The target surface covered by this 93-residue minibinder runs from an exposed strand edge across a largely nonpolar patch formed by the chain's N-terminus and neighboring loops. The target is a DUF6924 domain-containing protein from an unclassified Actinoplanes.

Target sequence: MVTVVVRTDYSDNVAWRRVRAALDNTGPTFVIEGPEWDGATVDEVLEASAPHAVLAVVFIADAQTMSSAEYPLLAVASITPDHDDYEETIWNGRDFRTLPRASHEIHRGLELLTDAFASLASVAHSHPGVVFRGRQFSGRGPAGAKPSA

Starting binder: SPLNYSMNAAAARAYVDDILFLLNTGRYARVTEEQVDFAAEIMMKHLDDEDREKQGDRLEKAFEDVLKKDPGDEKQQRNLAKVRAFKEKIARQ

Predicted complex (target, then binder):
Amino acid sequence: MVTVVVRTDYSDNVAWRRVRAALDNTGPTFVIEGPEWDGATVDEVLEASAPHAVLAVVFIADAQTMSSAEYPLLAVASITPDHDDYEETIWNGRDFRTLPRASHEIHRGLELLTDAFASLASVAHSHPGVVFRGRQFSGRGPAGAKPSA
Amino acid sequence: SPLNYSMNAAAARAYVDDILFLLNTGRYARVTEEQVDFAAEIMMKHLDDEDREKQGDRLEKAFEDVLKKDPGDEKQQRNLAKVRAFKEKIARQ
């Protein structure tokens, strides 16, 4: 199972190398990068990467990824509004944050149909920092379940 | 326009495996012509001759099985033709 990652922040190559190391330790990764992606929006990423994305999720390494100690990727449902399953897929949000090491688990769960995107988003919402840490993670989420501002 | 990307042989194989998963699980309608064209490109760039043959054979078999179930699917007929063209291309090398 190949994980698709798009780099949209180019301000910190040291952070990016750390993100790449974390991804490379977890499984096969297809990385899309180049200066034309600097500051690209989620919609721009989905539009340009959709022809190559075989699966229902794309990951974005953005400014929040590079500036955060845990390098949280943005997991994005790669479904479009004209798809029959769109509302069923995105009712709990179109994206959520994930640790890079957990990205292949998200991909696998969606690919094998053992997980719905909305269910994985719910798990992320319950984890510390509102970041998906893997289904085996036993820690509790943020106190009071407050969204990050 | 050309897509800048990086991957290795394991990632190229994994991309083919993802297409095969859709073909083998009844989700074959989701496989696009662009995805098959891209699969051929990355197999040429990142796989050795033995692996190209293996993946080409796997893809051909999977598309043939899809077309046994849905023989009128013109998109998947074109995708099977693309895989056969790929196999012919690597055989001439």

All structures and binding effects here are model predictions, and experiments might show something different. Each variant is built from the best design so far and compared with it, and only improvements are carried forward. Substitutions are always in the binder.

## Variant 1

Ser6, in the binder's N-terminal loop, forms a backbone-to-backbone hydrogen bond with target Val31. Would Ser6→Tyr be expected to help or hurt the interaction?

Hurt. The variant cannot be placed reliably on the target. A bulky ring may interfere with the close approach that backbone pairing requires.

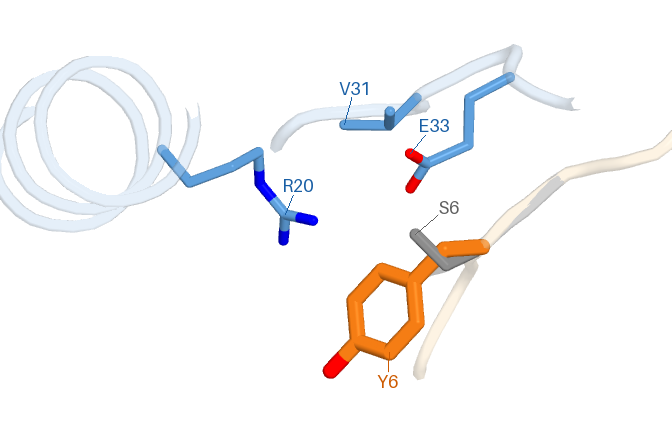
Ser6→Tyr near target Arg20, Val31 and Glu33, with the old side chain gray, the new one orange and target residues blue. Only one of the repeated predictions is pictured each time, with dashes for its possible hydrogen bonds; the text follows the consensus of the predictions, so the two can differ.

## Variant 2

In the binder's first helix, Tyr15 lies against target Val2 and Val54 and hydrogen-bonds to the His52 backbone, while Phe21 contacts target Met1, Glu111 and Leu112. Is predicted binding preserved, improved, or reduced following Tyr15→Arg + Phe21→Leu?

Greatly reduced. No dependable binding arrangement emerges. Losing both rings and putting a charge among valines probably spoils the fit, though neither substitution can be blamed alone.

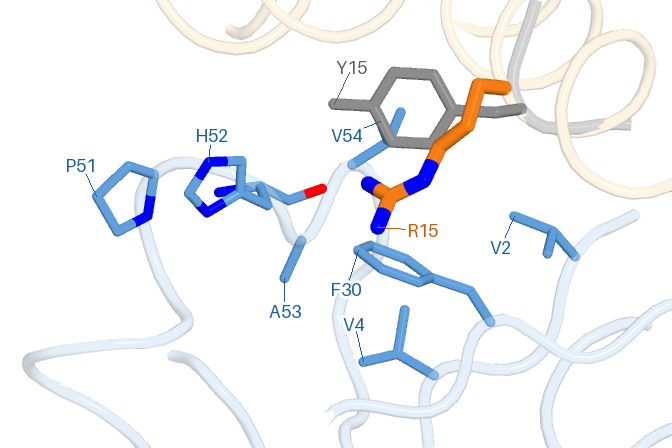
Tyr15→Arg, overlaid on the earlier design's pose, near target Val2, Phe30, His52 and Val54.

## Variant 3

Binder Asn4 pairs its backbone with that of target Glu33, while Thr25, in a binder loop, makes no lasting target contact. Is the modelled interaction likely to be reinforced by Asn4→Lys + Thr25→Asn?

Yes, likely reinforced, and both substitutions are kept. Lys4 retains the backbone bond, and Asn25 stays off the target. A positive charge may suit the nearby target Glu33 and Glu36, but no salt bridge appears, and the credit cannot be divided.

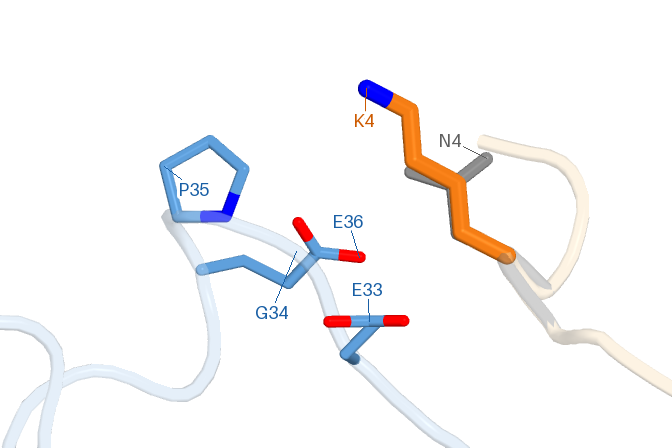
Asn4→Lys beside target Glu33, Gly34, Pro35 and Glu36.

## Variant 4

Ala40, in the binder's second helix, has no consistent contact with the target. Good or bad for predicted binding: Ala40→Phe?

Very good, and this becomes the best design so far. Phe40 does not engage the target either, but binder Arg27 gains a salt bridge to target Glu111, and binder Arg30 gains a hydrogen bond to the target's Val54 backbone. The ring may improve packing within the binder, positioning the loop that carries both arginines.

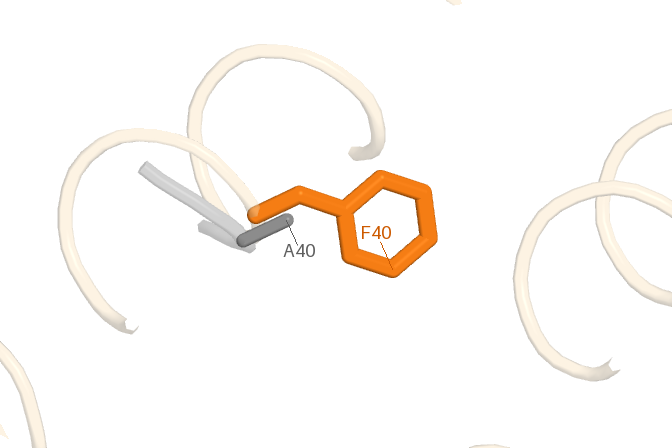
Ala40→Phe, with no target residue close enough to be drawn.

## Variant 5

In the binder's second helix, Gln35 touches target Val54 and hydrogen-bonds to the Ala53 backbone, while Phe38 rests against target Phe30 and His52. Would Gln35→Tyr + Phe38→Gln help or hurt the modelled interaction?

Hurt, badly. The variant finds no convincing position on the target. Moving the ring and the amide to each other's places probably mismatches both sites, though their separate effects are unknown.

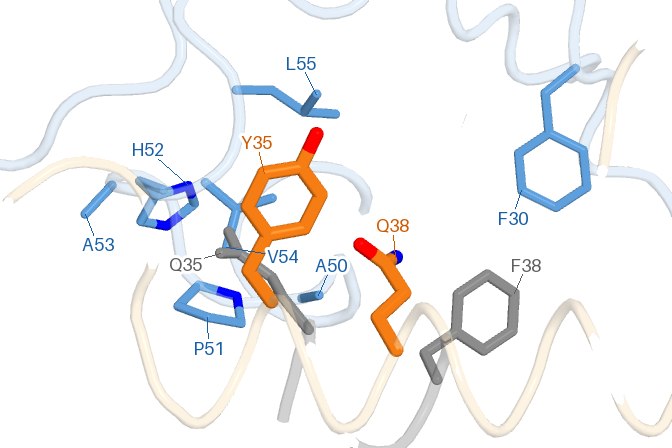
Gln35→Tyr + Phe38→Gln near target Phe30, His52, Ala53 and Val54.

## Variant 6

Leu3, near the binder's N-terminus, nestles against target Ile32 and His52. Is computed binding preserved, improved, or reduced following Leu3→Ile?

Roughly preserved, so Leu3 stays. Isoleucine keeps those contacts and also reaches target Phe30. This patch seems to accept either branched hydrophobic shape, and an added contact need not bring a gain.

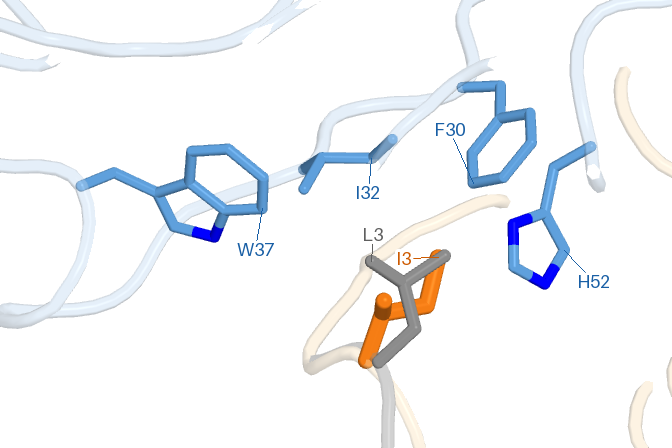
Leu3→Ile among target Phe30, Ile32, Trp37 and His52.

## Variant 7

Binder Tyr15 now contacts target Val2, Phe30, His52 and Val54, and hydrogen-bonds to the His52 backbone. Is the predicted interaction likely to be reinforced by Tyr15→Phe?

No, likely much undermined. Phenylalanine keeps only the valine contacts, and binder Arg27 and Arg30 lose their salt bridges to target Glu111. Since just a hydroxyl is removed, its hydrogen bond probably helps seat the whole binder.

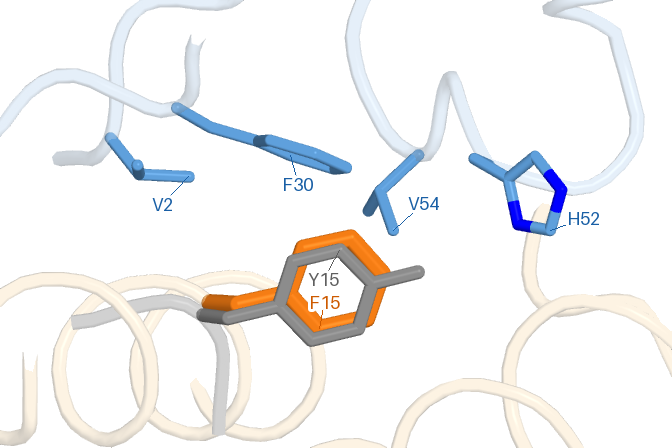
Tyr15→Phe among target Val2, Phe30, His52 and Val54.

## Variant 8

Binder Lys4 makes a backbone bond with target Glu33, and Ile19, in the first helix, contacts target Val54. Good or bad for modelled binding: Lys4→Ser + Ile19→Phe?

Very bad. Ser4 trades its backbone bond for a hydrogen bond to target Glu36. Phe19 still meets target Val54, but binder Tyr15 no longer does, and binder Arg27 loses its salt bridge. Either substitution could be shifting the binder's fit.

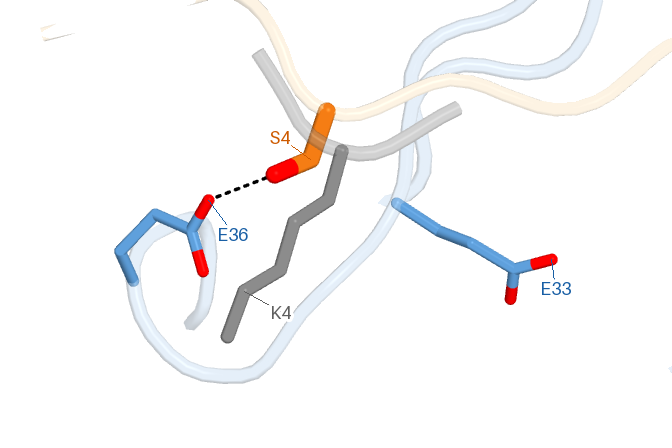
Lys4→Ser beside target Glu33 and Glu36.

## Variant 9

Binder Lys4 contacts target Glu33 through its backbone. Would Lys4→Gln alone be predicted to help or hurt?

Hurt, considerably. The backbone bond survives, yet binder Arg30 loses its links to target Val54 and Glu111. Local contacts do not explain this, although removing a positive charge near acidic target residues may contribute.

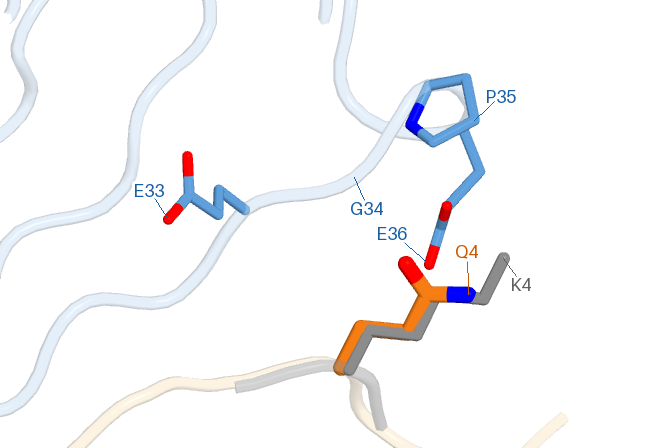
Lys4→Gln beside target Glu33, Gly34, Pro35 and Glu36.

## Variant 10

Ala10, in the binder's first helix, only grazes target Pro28. Is expected binding preserved, improved, or reduced following Ala10→Trp?

Sharply reduced. Tryptophan lies against target Gly27 and Pro28, but binder Tyr5 loses target Ile32, and binder Asp18 loses target Leu55. The large ring may gain its contacts by nudging the binder out of place.

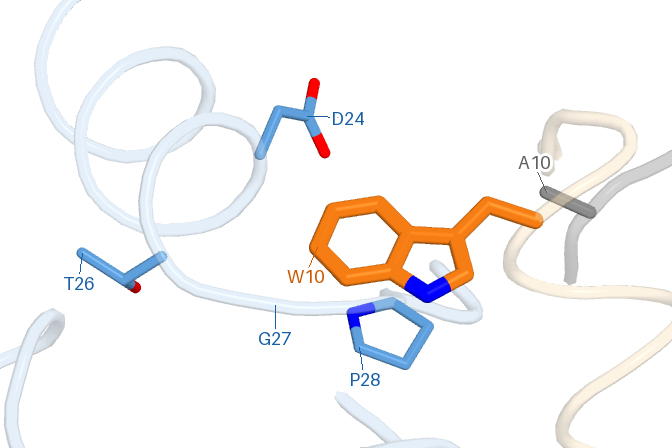
Ala10→Trp near target Asp24, Thr26, Gly27 and Pro28.

## Variant 11

From its binder loop, Arg30 hydrogen-bonds to the target's Val54 backbone and forms a salt bridge with target Glu111. Is the computed interaction likely to be reinforced by Arg30→His?

No, likely severely undermined. Histidine merely brushes target His83, and binder Arg27 loses its salt bridge too. Shorter and mostly uncharged, histidine probably cannot span the partners that arginine joins.

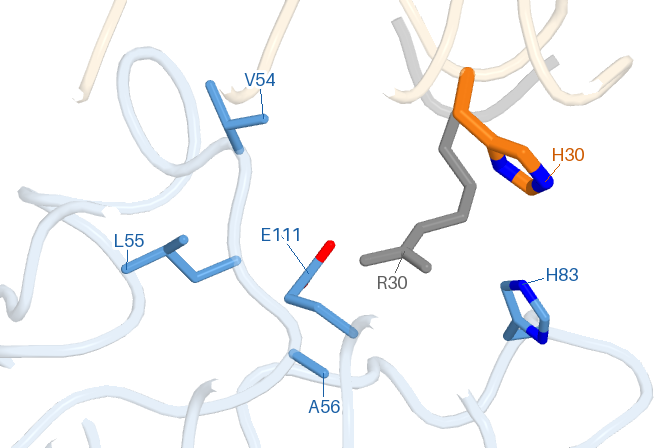
Arg30→His near target Val54, Leu55, His83 and Glu111.

## Variant 12

Ala14, in the binder's first helix, sits against target Val2 and Pro28. Good or bad for predicted binding: Ala14→Val?

Very bad. The bound arrangement becomes too uncertain to describe. There may be room for little more than a methyl group here, and valine is also less suited to a helix.

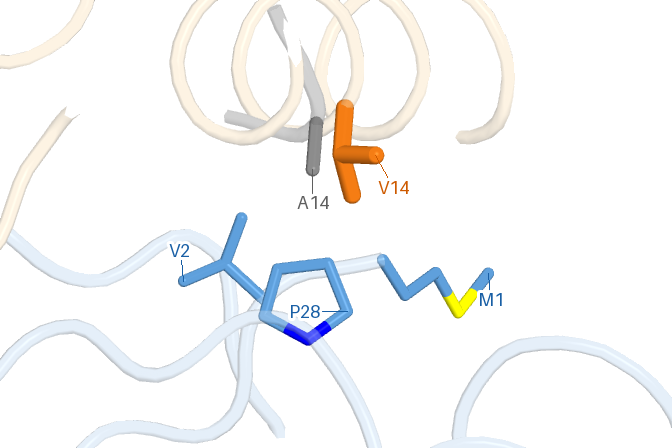
Ala14→Val near target Met1, Val2 and Pro28.

## Variant 13

Binder Leu3 contacts target Ile32 and His52, while Lys4 pairs with the target's Glu33 backbone. Would Leu3→Ile + Lys4→Gln be expected to help or hurt?

Hurt, a great deal. Both positions keep their contacts, but binder Arg27 and Arg30 lose their salt bridges, and Arg30 its backbone partner. Glutamine is the likelier cause, since it is harmful alone whereas isoleucine is about neutral.

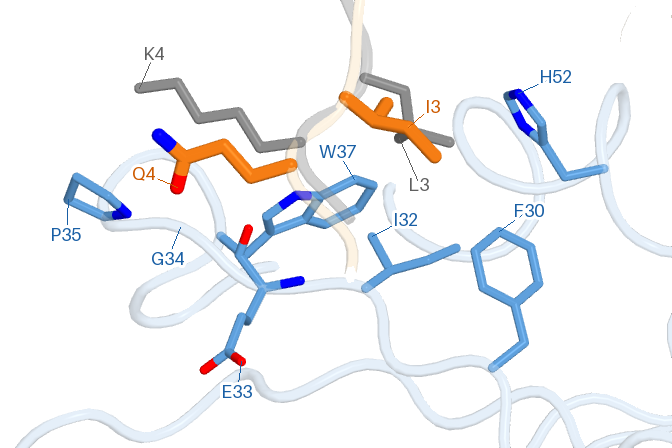
Leu3→Ile + Lys4→Gln near target Phe30, Ile32, Glu33 and His52.

## Variant 14

Glu34, in the binder's second helix, makes only glancing contact with target Pro51. Is modelled binding preserved, improved, or reduced following Glu34→Lys?

Much reduced. Lysine lies more fully against target Pro51, but binder Arg30 loses its bonds to target Val54 and Glu111. The glutamate may help orient that arginine, a role a positive side chain would fill poorly.

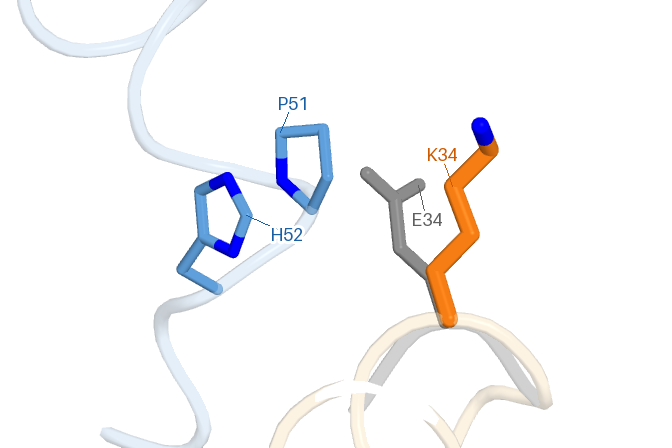
Glu34→Lys beside target Pro51 and His52.

## Variant 15

The same binder glutamate skims target Pro51. Is the predicted interaction likely to be reinforced by the small, neutral replacement Glu34→Ser?

No, likely heavily undermined. Serine also just skims the proline, and binder Arg30 again loses its hydrogen bond to target Val54. Charge reversal is therefore not the whole story, and glutamate itself seems to support the binder's shape.

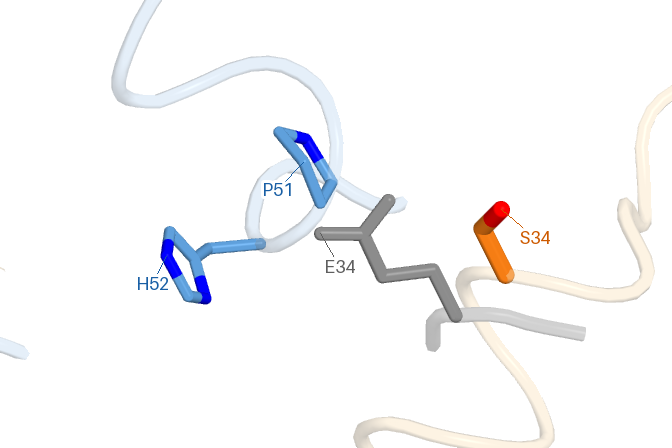
Glu34→Ser beside target Pro51 and His52.

## Variant 16

Binder Lys4 bonds to the target's Glu33 backbone, while Asp73, in a later binder loop, has no regular target partner. Good or bad for computed binding: Lys4→Asn + Asp73→Ser?

Very bad. Asn4 keeps the backbone bond and Ser73 stays off the target, but binder Arg30 loses its links to target Val54 and Glu111. The resemblance to Lys4→Gln suggests the missing lysine matters, though Ser73 may contribute.

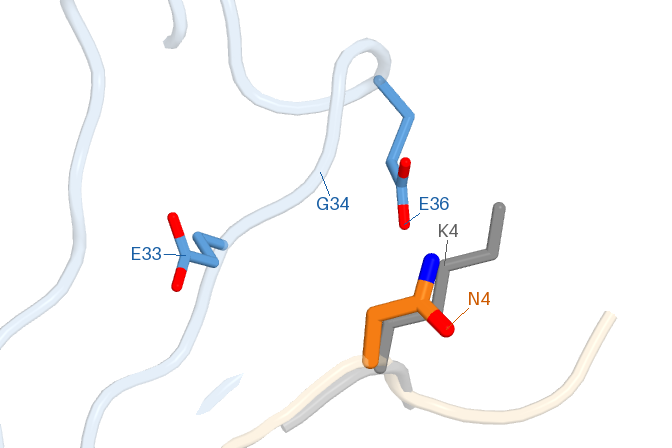
Lys4→Asn beside target Glu33, Gly34 and Glu36.

## Variant 17

Binder Lys4 pairs with target Glu33, and binder Arg30 links target Val54 and Glu111. Would Lys4→Asn + Arg30→Gln help or hurt the predicted interaction?

Hurt, severely. Asn4 loses the backbone bond and only brushes the target, Gln30 holds no persistent contact, and binder Tyr15 parts from target Phe30. Removing positive charge at both sites plausibly loosens the interface, with each substitution's share unknown.

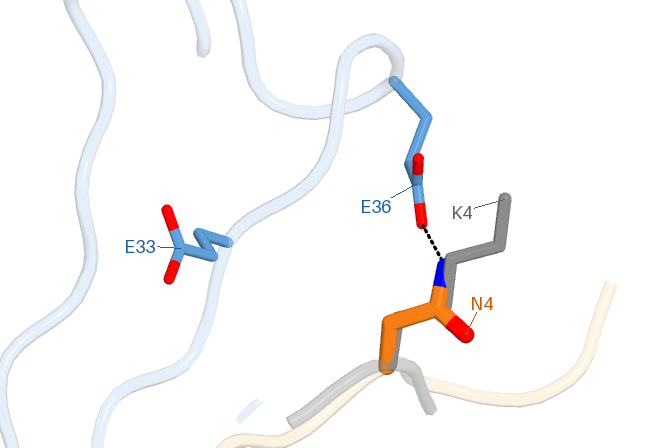
Lys4→Asn beside target Glu33 and Glu36.

## Variant 18

Arg27, in a binder loop, forms a salt bridge with target Glu111, hydrogen-bonds to its backbone and leans on target Leu113. Is predicted binding preserved, improved, or reduced following Arg27→Asn?

Greatly reduced. Asparagine retains only a faint contact with target Leu113. Binder Arg30 also loses its bond to target Val54, and binder Tyr15 loses target Phe30. A short, neutral amide probably lacks the reach and charge to anchor this loop.

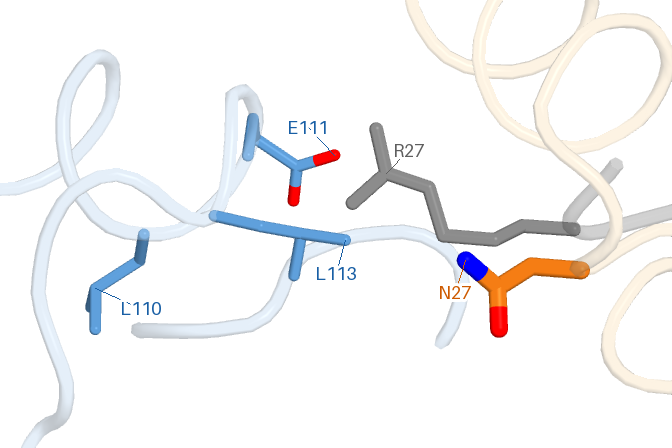
Arg27→Asn near target Leu110, Glu111 and Leu113.

## What the predictions favor

The best design overall is variant 4, carrying Asn4→Lys + Thr25→Asn + Ala40→Phe. It is predicted to bind far better than the start, with a confidently modelled interface.

Final binder: SPLKYSMNAAAARAYVDDILFLLNNGRYARVTEEQVDFAFEIMMKHLDDEDREKQGDRLEKAFEDVLKKDPGDEKQQRNLAKVRAFKEKIARQ

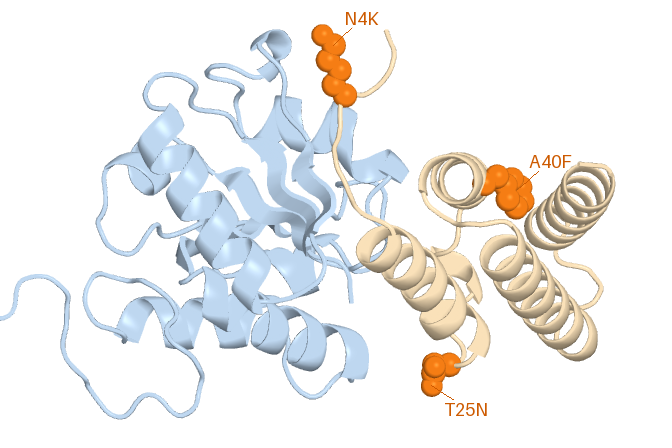
The whole final complex, with the target pale blue, the binder pale orange and side chains that differ from the start as orange spheres.

Along the target's strand edge, the predictions favor backbone pairing from binder positions 4 and 6, with lysine at 4, a small residue at 6 and leucine or isoleucine at 3. Binder Tyr5, Met7 and Phe38 cover target Phe30.

Around target Val2 and Val54, they favor Tyr15 with its hydroxyl, flanked by small alanines at binder positions 10 and 14. Binder Asp18 and Gln35 bond to the target backbone, while Ile19, Phe21 and Leu22 supply nonpolar contact, though none of these is tested alone.

Target Glu111 is best met by long, positive side chains, binder Arg27 and Arg30, apparently supported indirectly by Phe40 and Glu34. The predictions argue against shortening or neutralizing those arginines, replacing Lys4 or Glu34, removing the Tyr15 hydroxyl, or adding bulk at positions 6, 10 and 14.